# Side-chain replacements in a nanobody designed against SepF

The target is cell division protein SepF from the TACK group.

Target sequence: MRSESQKALYYVTSYSIKTEEDVRKVKEDVRNNFIVILRITPLLERGREITIKVINQIYEYVVSMGGDMARLGEDRIVLTPPGVRIWRDMGT

Starting nanobody, numbered sequentially rather than by an antibody scheme: EVQLQASGGGLVQAGGSLRLSCAASRSVRRFILMGWYRQAPGKQRELVASINPLGFYDYPDSVKGRFAISRDNAENTVYLQMNSLKPEDTAVYYCNTRAFGGRQFWGQGTQVTVSS

The predicted pose of the binder on its target:
């Protein structure tokens, strides 16, 4: 194991997603223990159908690997790797 | 294996409203898409509404602005609110879910009949 002291267990990153090709980078980041905050406005501007398609691809990957995913308001989503859970209220 | 139970159909006059419900027999967290399809006699089954686990939804132009889909993950239930109904909306309505890996499950249909 090449553990370097001072390396964070998880990193947080944030960026926009616009195309299906961007899904590869999103998957890679979550696989590498990044918490990813995605701004989806550019996807929404391309249409509802492509937005749902892209979000579904990401959802299937993240949940299948043991991560979590949730909406942050109207135009962002948060993705977490395994080991990081998103707290939700009991009434939701 | 999941069972889907659709309900809420019936006879309604044009311009009226109905609300369909689709209850799943187990947790829907592992389902990518839940939706409603309809089939009129002699026609192919067509998508009416879909919603993903984060609440993103889509509709074909024929129902856009009149139908609204929603889901209650705690109750494992998906709803379809149908407003401004037209005779063309007459069909058997089926709920459907797509699991991870693309496998689909279908509920029993519920008849919606819109009279003029």
């Amino acid at each position: 194991m090449r553990s370097e002291s001072q390396k964070a267990l998880y990193y947080v990153t944030s960026y926009s997603i616009k195309t299906e090709e961007d899904v590869r980078k999103v998957k890679e980041d979550v696989r590498n223990n990044f918490i990813v905050i995605l701004r989806i406005t550019p996807l929404l501007e391309r249409g509802r159908e492509i937005t749902i398609k892209v979000i579904n691809q990401i959802y299937e990957y993240v949940v299948s690997m043991g991560g979590d995913m949730a909406r942050l308001g109207e135009d962002r989503i948060v993705l977490t790797p395994p080991g990081v859970r998103i707290w939700r209220d009991m009434g939701t | 294996e999941v069972q889907l139970q659709a309900s809420g159909g019936g006879l309604v006059q044009a311009g009226g409203s109905l609300r369909l419900s689709c209850a799943a027999s187990r947790s829907v967290r592992r389902f990518i898409l839940m939706g409603w399809y309809r089939q009129a006699p002699g026609k192919q089954r067509e998508l009416v509404a879909s919603i993903n686990p984060l609440g993103f939804y889509d509709y074909p132009d024929s129902v856009k602005g009149r139908f609204a889909i929603s889901r209650d993950n705690a109750e494992n239930t998906v709803y379809l609110q149908m407003n401004s109904l037209k005779p063309e909306d007459t069909a058997v309505y089926y709920c459907n879910t797509r699991a991870f890996g693309g496998r689909q499950f279908w509920g029993q249909g519920t008849q919606v009949t819109v009279s003029s």

All structures and binding effects are computed rather than measured, and they may be mistaken.

## Round 1: F100→N

One would expect the F100→N variant to bind far more weakly than the starting design, the first incumbent. In CDR3, F100 rests against Y59, E60 and V63 of a target helix, whereas the variant has no reliable placement. A small polar amide probably cannot cover this partly nonpolar surface as the ring does.

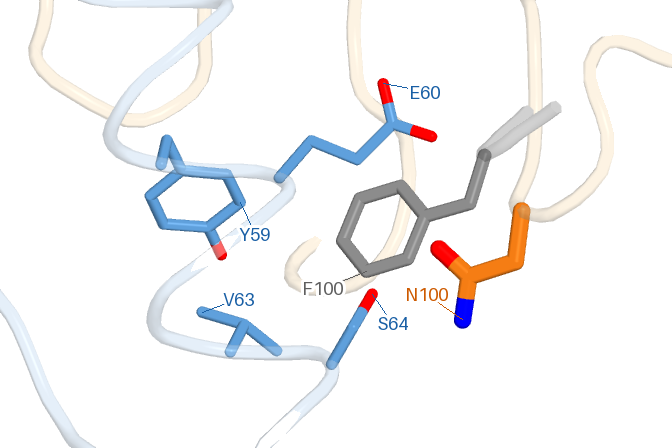
F100→N overlaid on the incumbent's pose, with the old side chain gray, the new one orange, and target Y59, E60, V63 and S64 blue. These views use one predicted model apiece and draw its polar contacts as dashes; only those that persist from model to model count as bonds in the text.

## Round 2: L54→Y/G101→Y

With L54→Y/G101→Y, the binder's predicted hold loosens greatly. In the incumbent, CDR2 residue L54 nestles among target Y59, M69, A70 and I77, and the G101 backbone in CDR3 hydrogen-bonds to target E60. No dependable complex emerges for the variant. Either tyrosine might crowd its site, but their effects cannot be separated.

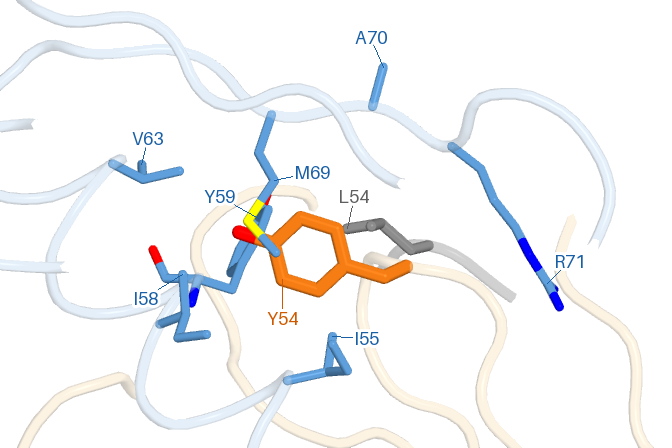
L54→Y overlaid on the incumbent's pose, near target Y59, M69, A70 and R71.

## Round 3: I32→M/G55→D

For I32→M/G55→D, computed binding is much lower. In the incumbent, I32 of CDR1 lies against target N56 and E60, and G55 of CDR2 only grazes target R71. Aspartate might seem a natural partner for that arginine, yet the variant's position is uncertain, and the contacts do not reveal which replacement is responsible.

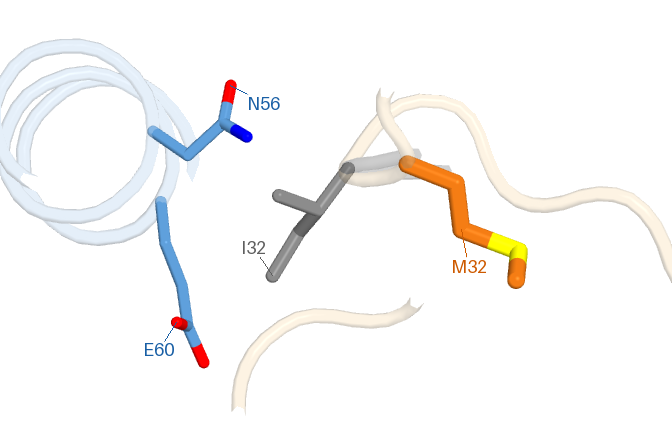
I32→M beside target N56 and E60.

## Round 4: L54→Q

In the case of L54→Q, predicted binding suffers severely. Leucine bridges the target's helical Y59 and its strand residues M69, A70 and I77, while glutamine yields no trustworthy pose. The two are similar in size, so the likely cost is placing a polar amide in a hydrophobic site.

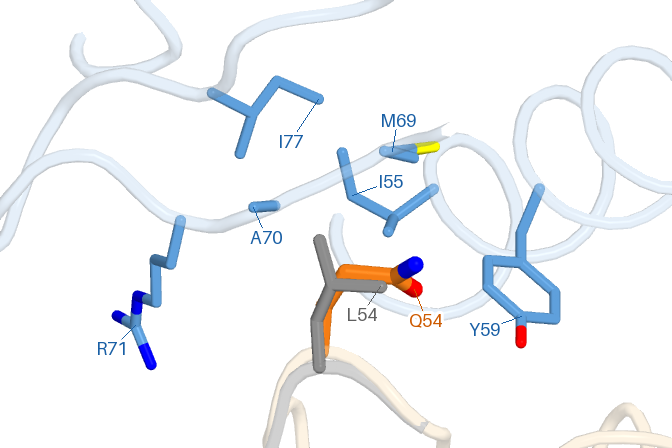
L54→Q overlaid on the incumbent's pose, among target I55, Y59, M69, A70 and I77.

## Round 5: F56→Q/G101→R

With F56→Q/G101→R, the modelled binder appears to bind far less tightly. In the incumbent, F56 of CDR2 contacts target I40, T51, I55 and R71, and G101 bonds to target E60. The variant cannot be placed with confidence. Lost hydrophobic packing, crowding at the glycine position, or both could account for this.

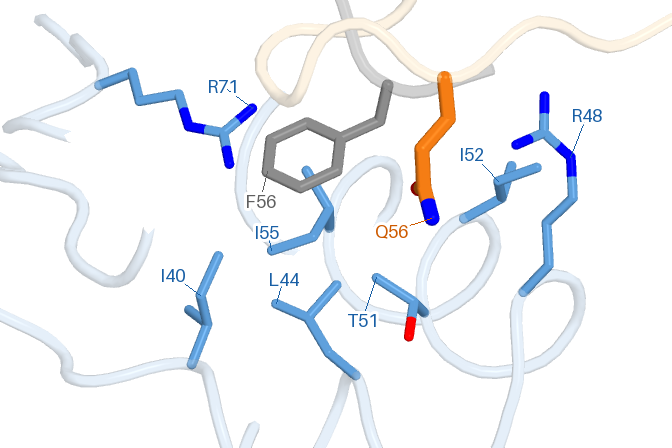
F56→Q among target I40, T51, I55 and R71.

## Round 6: F31→L

Given F31→L, binding is expected to improve, and the variant becomes the incumbent. F31 in CDR1 only brushes target Y59, and leucine makes no persistent contact. Direct contacts therefore do not explain the gain, which may arise within the loop itself.

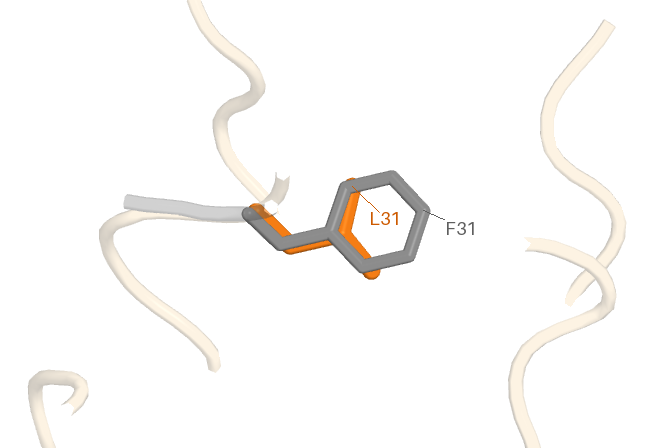
F31→L, with no target residue near enough to be drawn.

## Round 7: P53→A/F56→L

One would expect the P53→A/F56→L variant to bind more tightly than the incumbent, and both CDR2 replacements are carried forward. Alanine keeps proline's contact with target Y59. Binder position 56 shifts from target I40, T51, I55 and R71 to I52 and I55. Leucine may fit these helical isoleucines better, or removing proline may relax the loop, but neither effect is isolated.

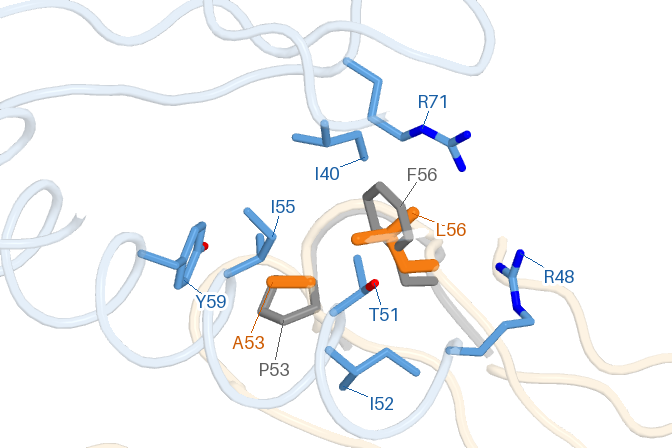
P53→A/F56→L near target I40, I52, I55, Y59 and R71.

## Round 8: Y57→T

With Y57→T, the computed hold on the target loosens. This CDR2 position hydrogen-bonds to target R48 through its backbone both before and after, but binder L54 loses its contact with target I77. The tyrosine side chain may thus help seat the loop, and it is retained.

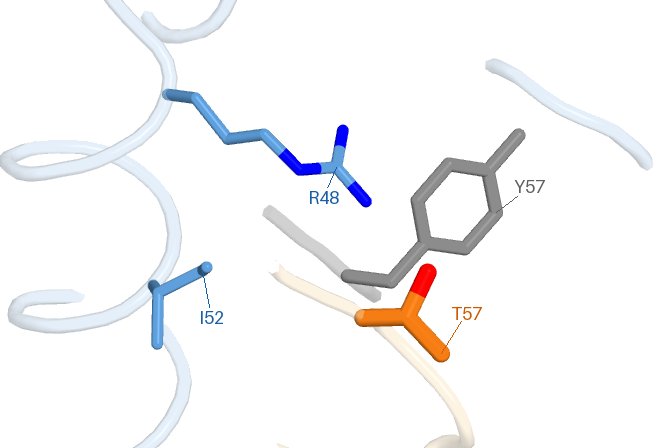
Y57→T beside target R48 and I52.

## Round 9: Y57→P/G101→Y

For Y57→P/G101→Y, predicted binding is far lower. Both original residues bond through their backbones, Y57 to target R48 and G101 to target E60, and the variant gives no credible complex. Proline lacks an amide hydrogen and tyrosine allows fewer backbone conformations than glycine, so either could disturb these bonds.

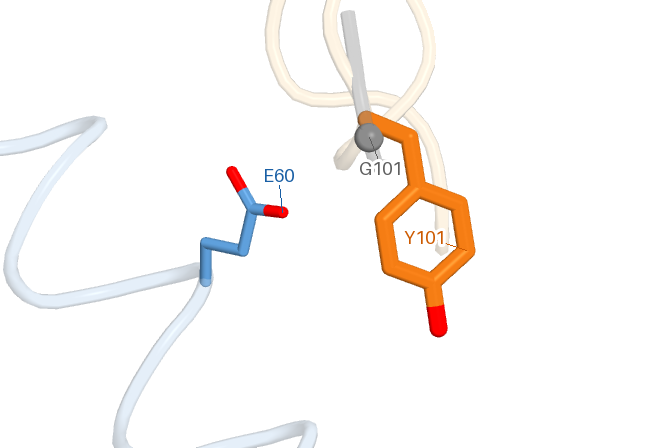
G101→Y overlaid on the incumbent's pose, beside target E60.

## Round 10: N52→L/D58→E

As for N52→L/D58→E, modelled binding suffers greatly. In the incumbent's CDR2, N52 hydrogen-bonds to target N56, and D58 skims target R48, E49 and I52. The variant docks differently, with L52 against target L44 and T51, and E58 in a salt bridge with target R48. Leucine's side chain cannot hydrogen-bond, and the new contacts apparently do not compensate for leaving the original arrangement.

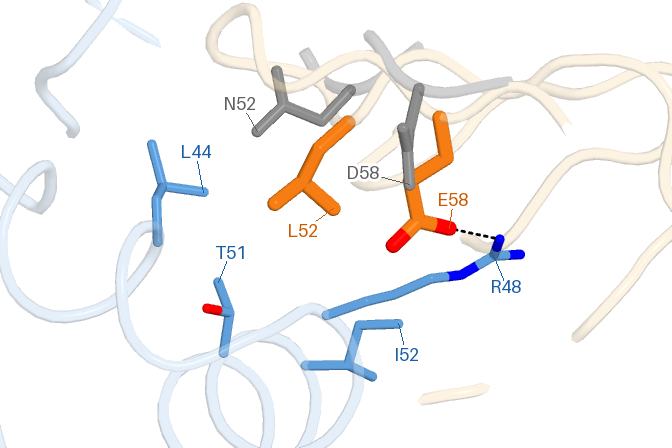
N52→L/D58→E, with the incumbent overlaid on the new pose, near target L44, R48, T51 and I52.

## Round 11: L31→F

With L31→F, the binder is predicted to bind much less tightly. L31 has no lasting target contact, yet restoring phenylalanine leaves the binding mode unresolved. The contacts offer no explanation. Since the starting design accommodates F31, its cost may depend on the replacements now at binder positions 53 and 56.

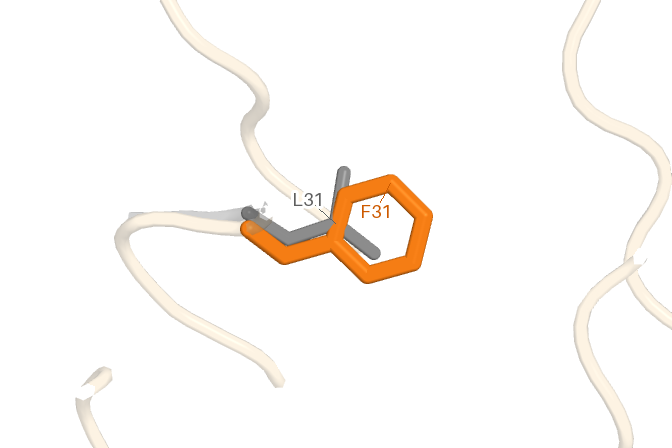
L31→F, with no target residue close enough to appear.

## Round 12: L56→Y/F100→I

Given L56→Y/F100→I, binding is expected to diminish. Tyrosine keeps leucine's contact with target I55 and exchanges target I52 for I40 and R71. Isoleucine still meets target E60 and V63 but misses Y59. Losing that aromatic pairing is a plausible cause, although the larger, more polar residue at binder position 56 may contribute.

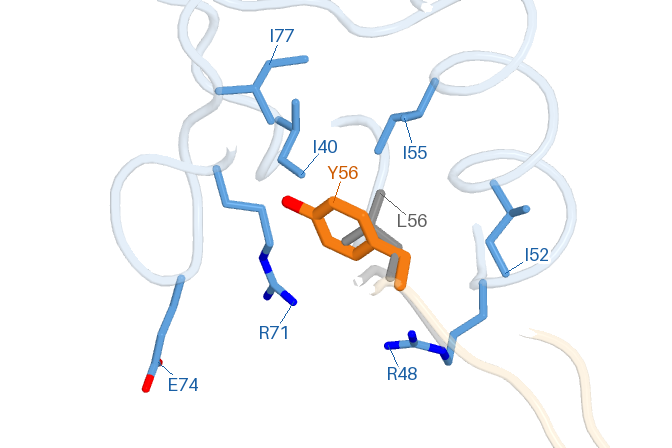
L56→Y among target I40, I52, I55 and R71.

## Round 13: F100→W

One would expect the F100→W variant to bind far more weakly than the incumbent. Phenylalanine covers target Y59, E60 and V63, but with tryptophan no convincing pose is found. Aromatic character alone seems insufficient, and the larger indole may not fit against this stretch of helix.

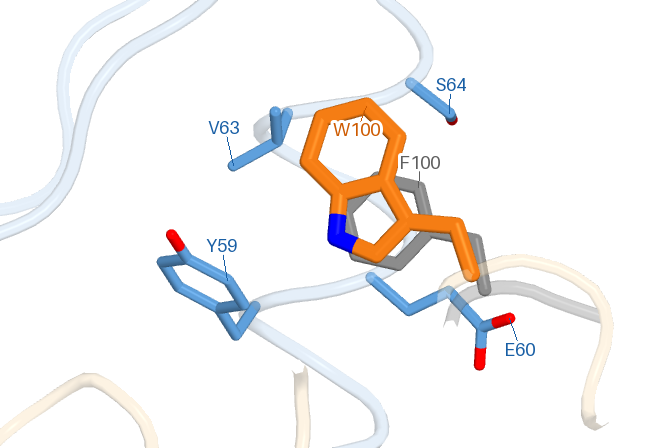
F100→W beside target Y59, E60, V63 and S64.

## Round 14: I32→V/M34→S

With I32→V/M34→S, the predicted hold tightens, and this CDR1 variant becomes the incumbent. Valine preserves the packing against target N56 and E60, while neither residue at binder position 34 steadily contacts the target. Elsewhere, binder L56 gains contact with target R71, and binder R29 no longer sits near the like-charged target R88. Backbone hydrogen bonds from binder R29 to target Y59 and from binder G101 to target E60 are lost. The smaller side chains may let the loops settle more favorably, but neither can be credited alone.

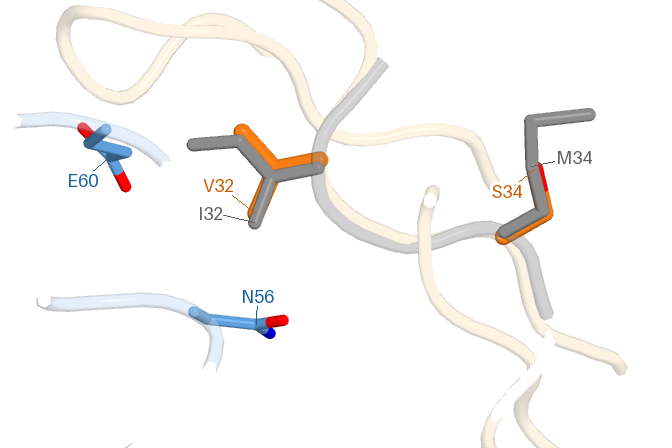
I32→V/M34→S near target N56 and E60.

## Round 15: L33→Y/F100→R

For L33→Y/F100→R, expected binding is much lower. In the incumbent, L33 of CDR1 lightly touches target I52 and N56, and F100 spans target Y59, E60, V63 and S64. The variant has no well-defined placement, even though arginine could in principle pair with E60. Loss of the phenyl ring would fit the earlier rounds, but added bulk at binder position 33 may also matter.

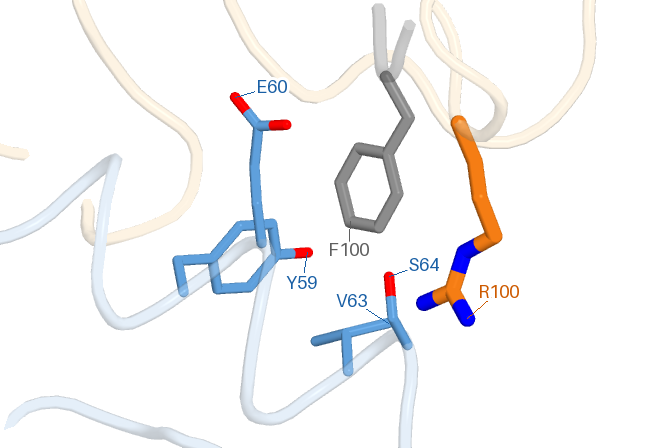
F100→R overlaid on the incumbent's pose, beside target Y59, E60, V63 and S64.

## Round 16: V32→R/G55→S

In the case of V32→R/G55→S, computed binding suffers heavily. In the incumbent, V32 sits against target N56 and E60, and the G55 backbone hydrogen-bonds to target R71. The variant's orientation is uncertain. Arginine may be too long for the space valine occupies, though a contribution from serine cannot be excluded.

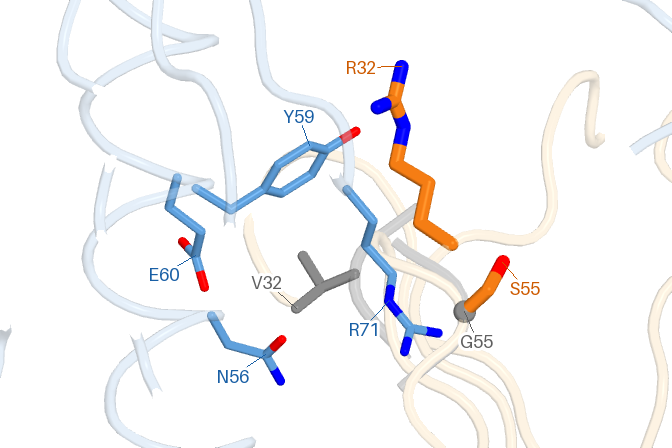
V32→R/G55→S overlaid on the incumbent's pose, near target N56, Y59, E60 and R71.

## Round 17: G55→R/D58→N

With G55→R/D58→N, the modelled binder appears to bind about as tightly, and the incumbent stays. R55 keeps the backbone bond to target R71, suggesting that this bond does not require glycine. N58 retains contact with target R48 and adds I52. Binder G101 regains its bond to target E60 while binder V32 loses contact with that residue, so the changes may offset one another.

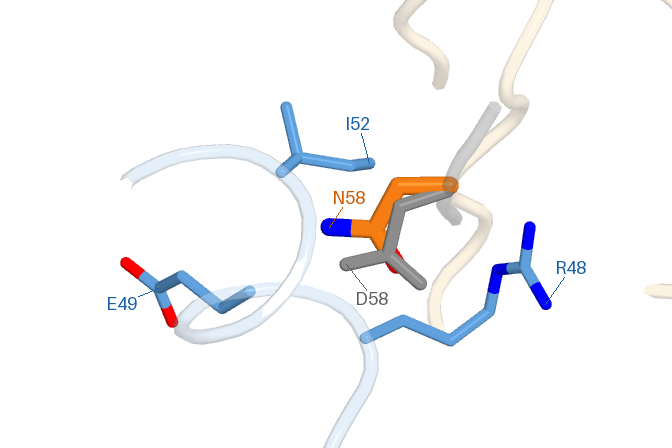
D58→N beside target R48, E49 and I52.

## The final design: F31→L/I32→V/M34→S/P53→A/F56→L

The best design combines the replacements from rounds 6, 7 and 14 and is predicted to bind far more tightly than the starting nanobody, with a confidently modelled interface.

Final sequence: EVQLQASGGGLVQAGGSLRLSCAASRSVRRLVLSGWYRQAPGKQRELVASINALGLYDYPDSVKGRFAISRDNAENTVYLQMNSLKPEDTAVYYCNTRAFGGRQFWGQGTQVTVSS

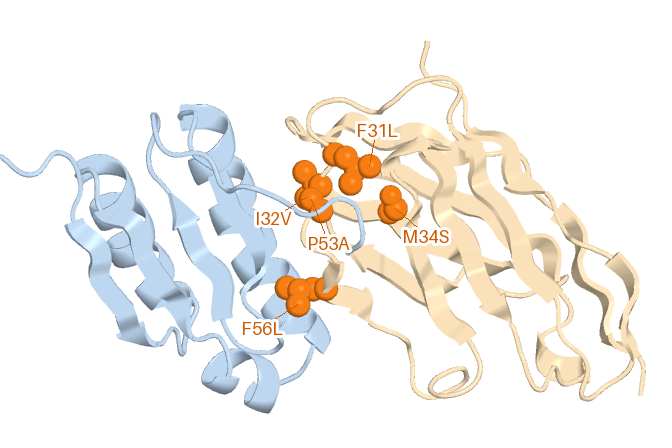
The final complex, with the target pale blue, the binder pale orange, and side chains that differ from the start as orange spheres.

The predictions favor a binder that covers the target's helix and neighboring strands with closely fitted hydrophobic side chains. In CDR2, this means leucine at position 54, against target Y59, M69, R71 and I77, and leucine at 56, against target I40, I52, I55 and R71, together with alanine at 53 on target Y59. In CDR3, phenylalanine at 100 suits target Y59, E60, V63 and S64. In CDR1, a compact valine at 32 meets target N56 and E60, accompanied by serine at 34, and leucine is preferred to phenylalanine at 31 despite making no steady contact.

The favored polar contacts are hydrogen bonds from binder N52 to target N56 and from the backbones of binder G55 and Y57 to target R71 and R48, respectively. Tyrosine is preferred to threonine at 57, while positions 55 and 58 tolerate at least one joint change.

The predictions argue against glutamine at binder position 54 and against asparagine or tryptophan at 100. On the less direct evidence of paired replacements, they also discourage tyrosine at 54, long side chains at 32, bulky ones at 101, polar ones at 56, proline at 57, and giving up N52 or F100 in exchange for a possible salt bridge.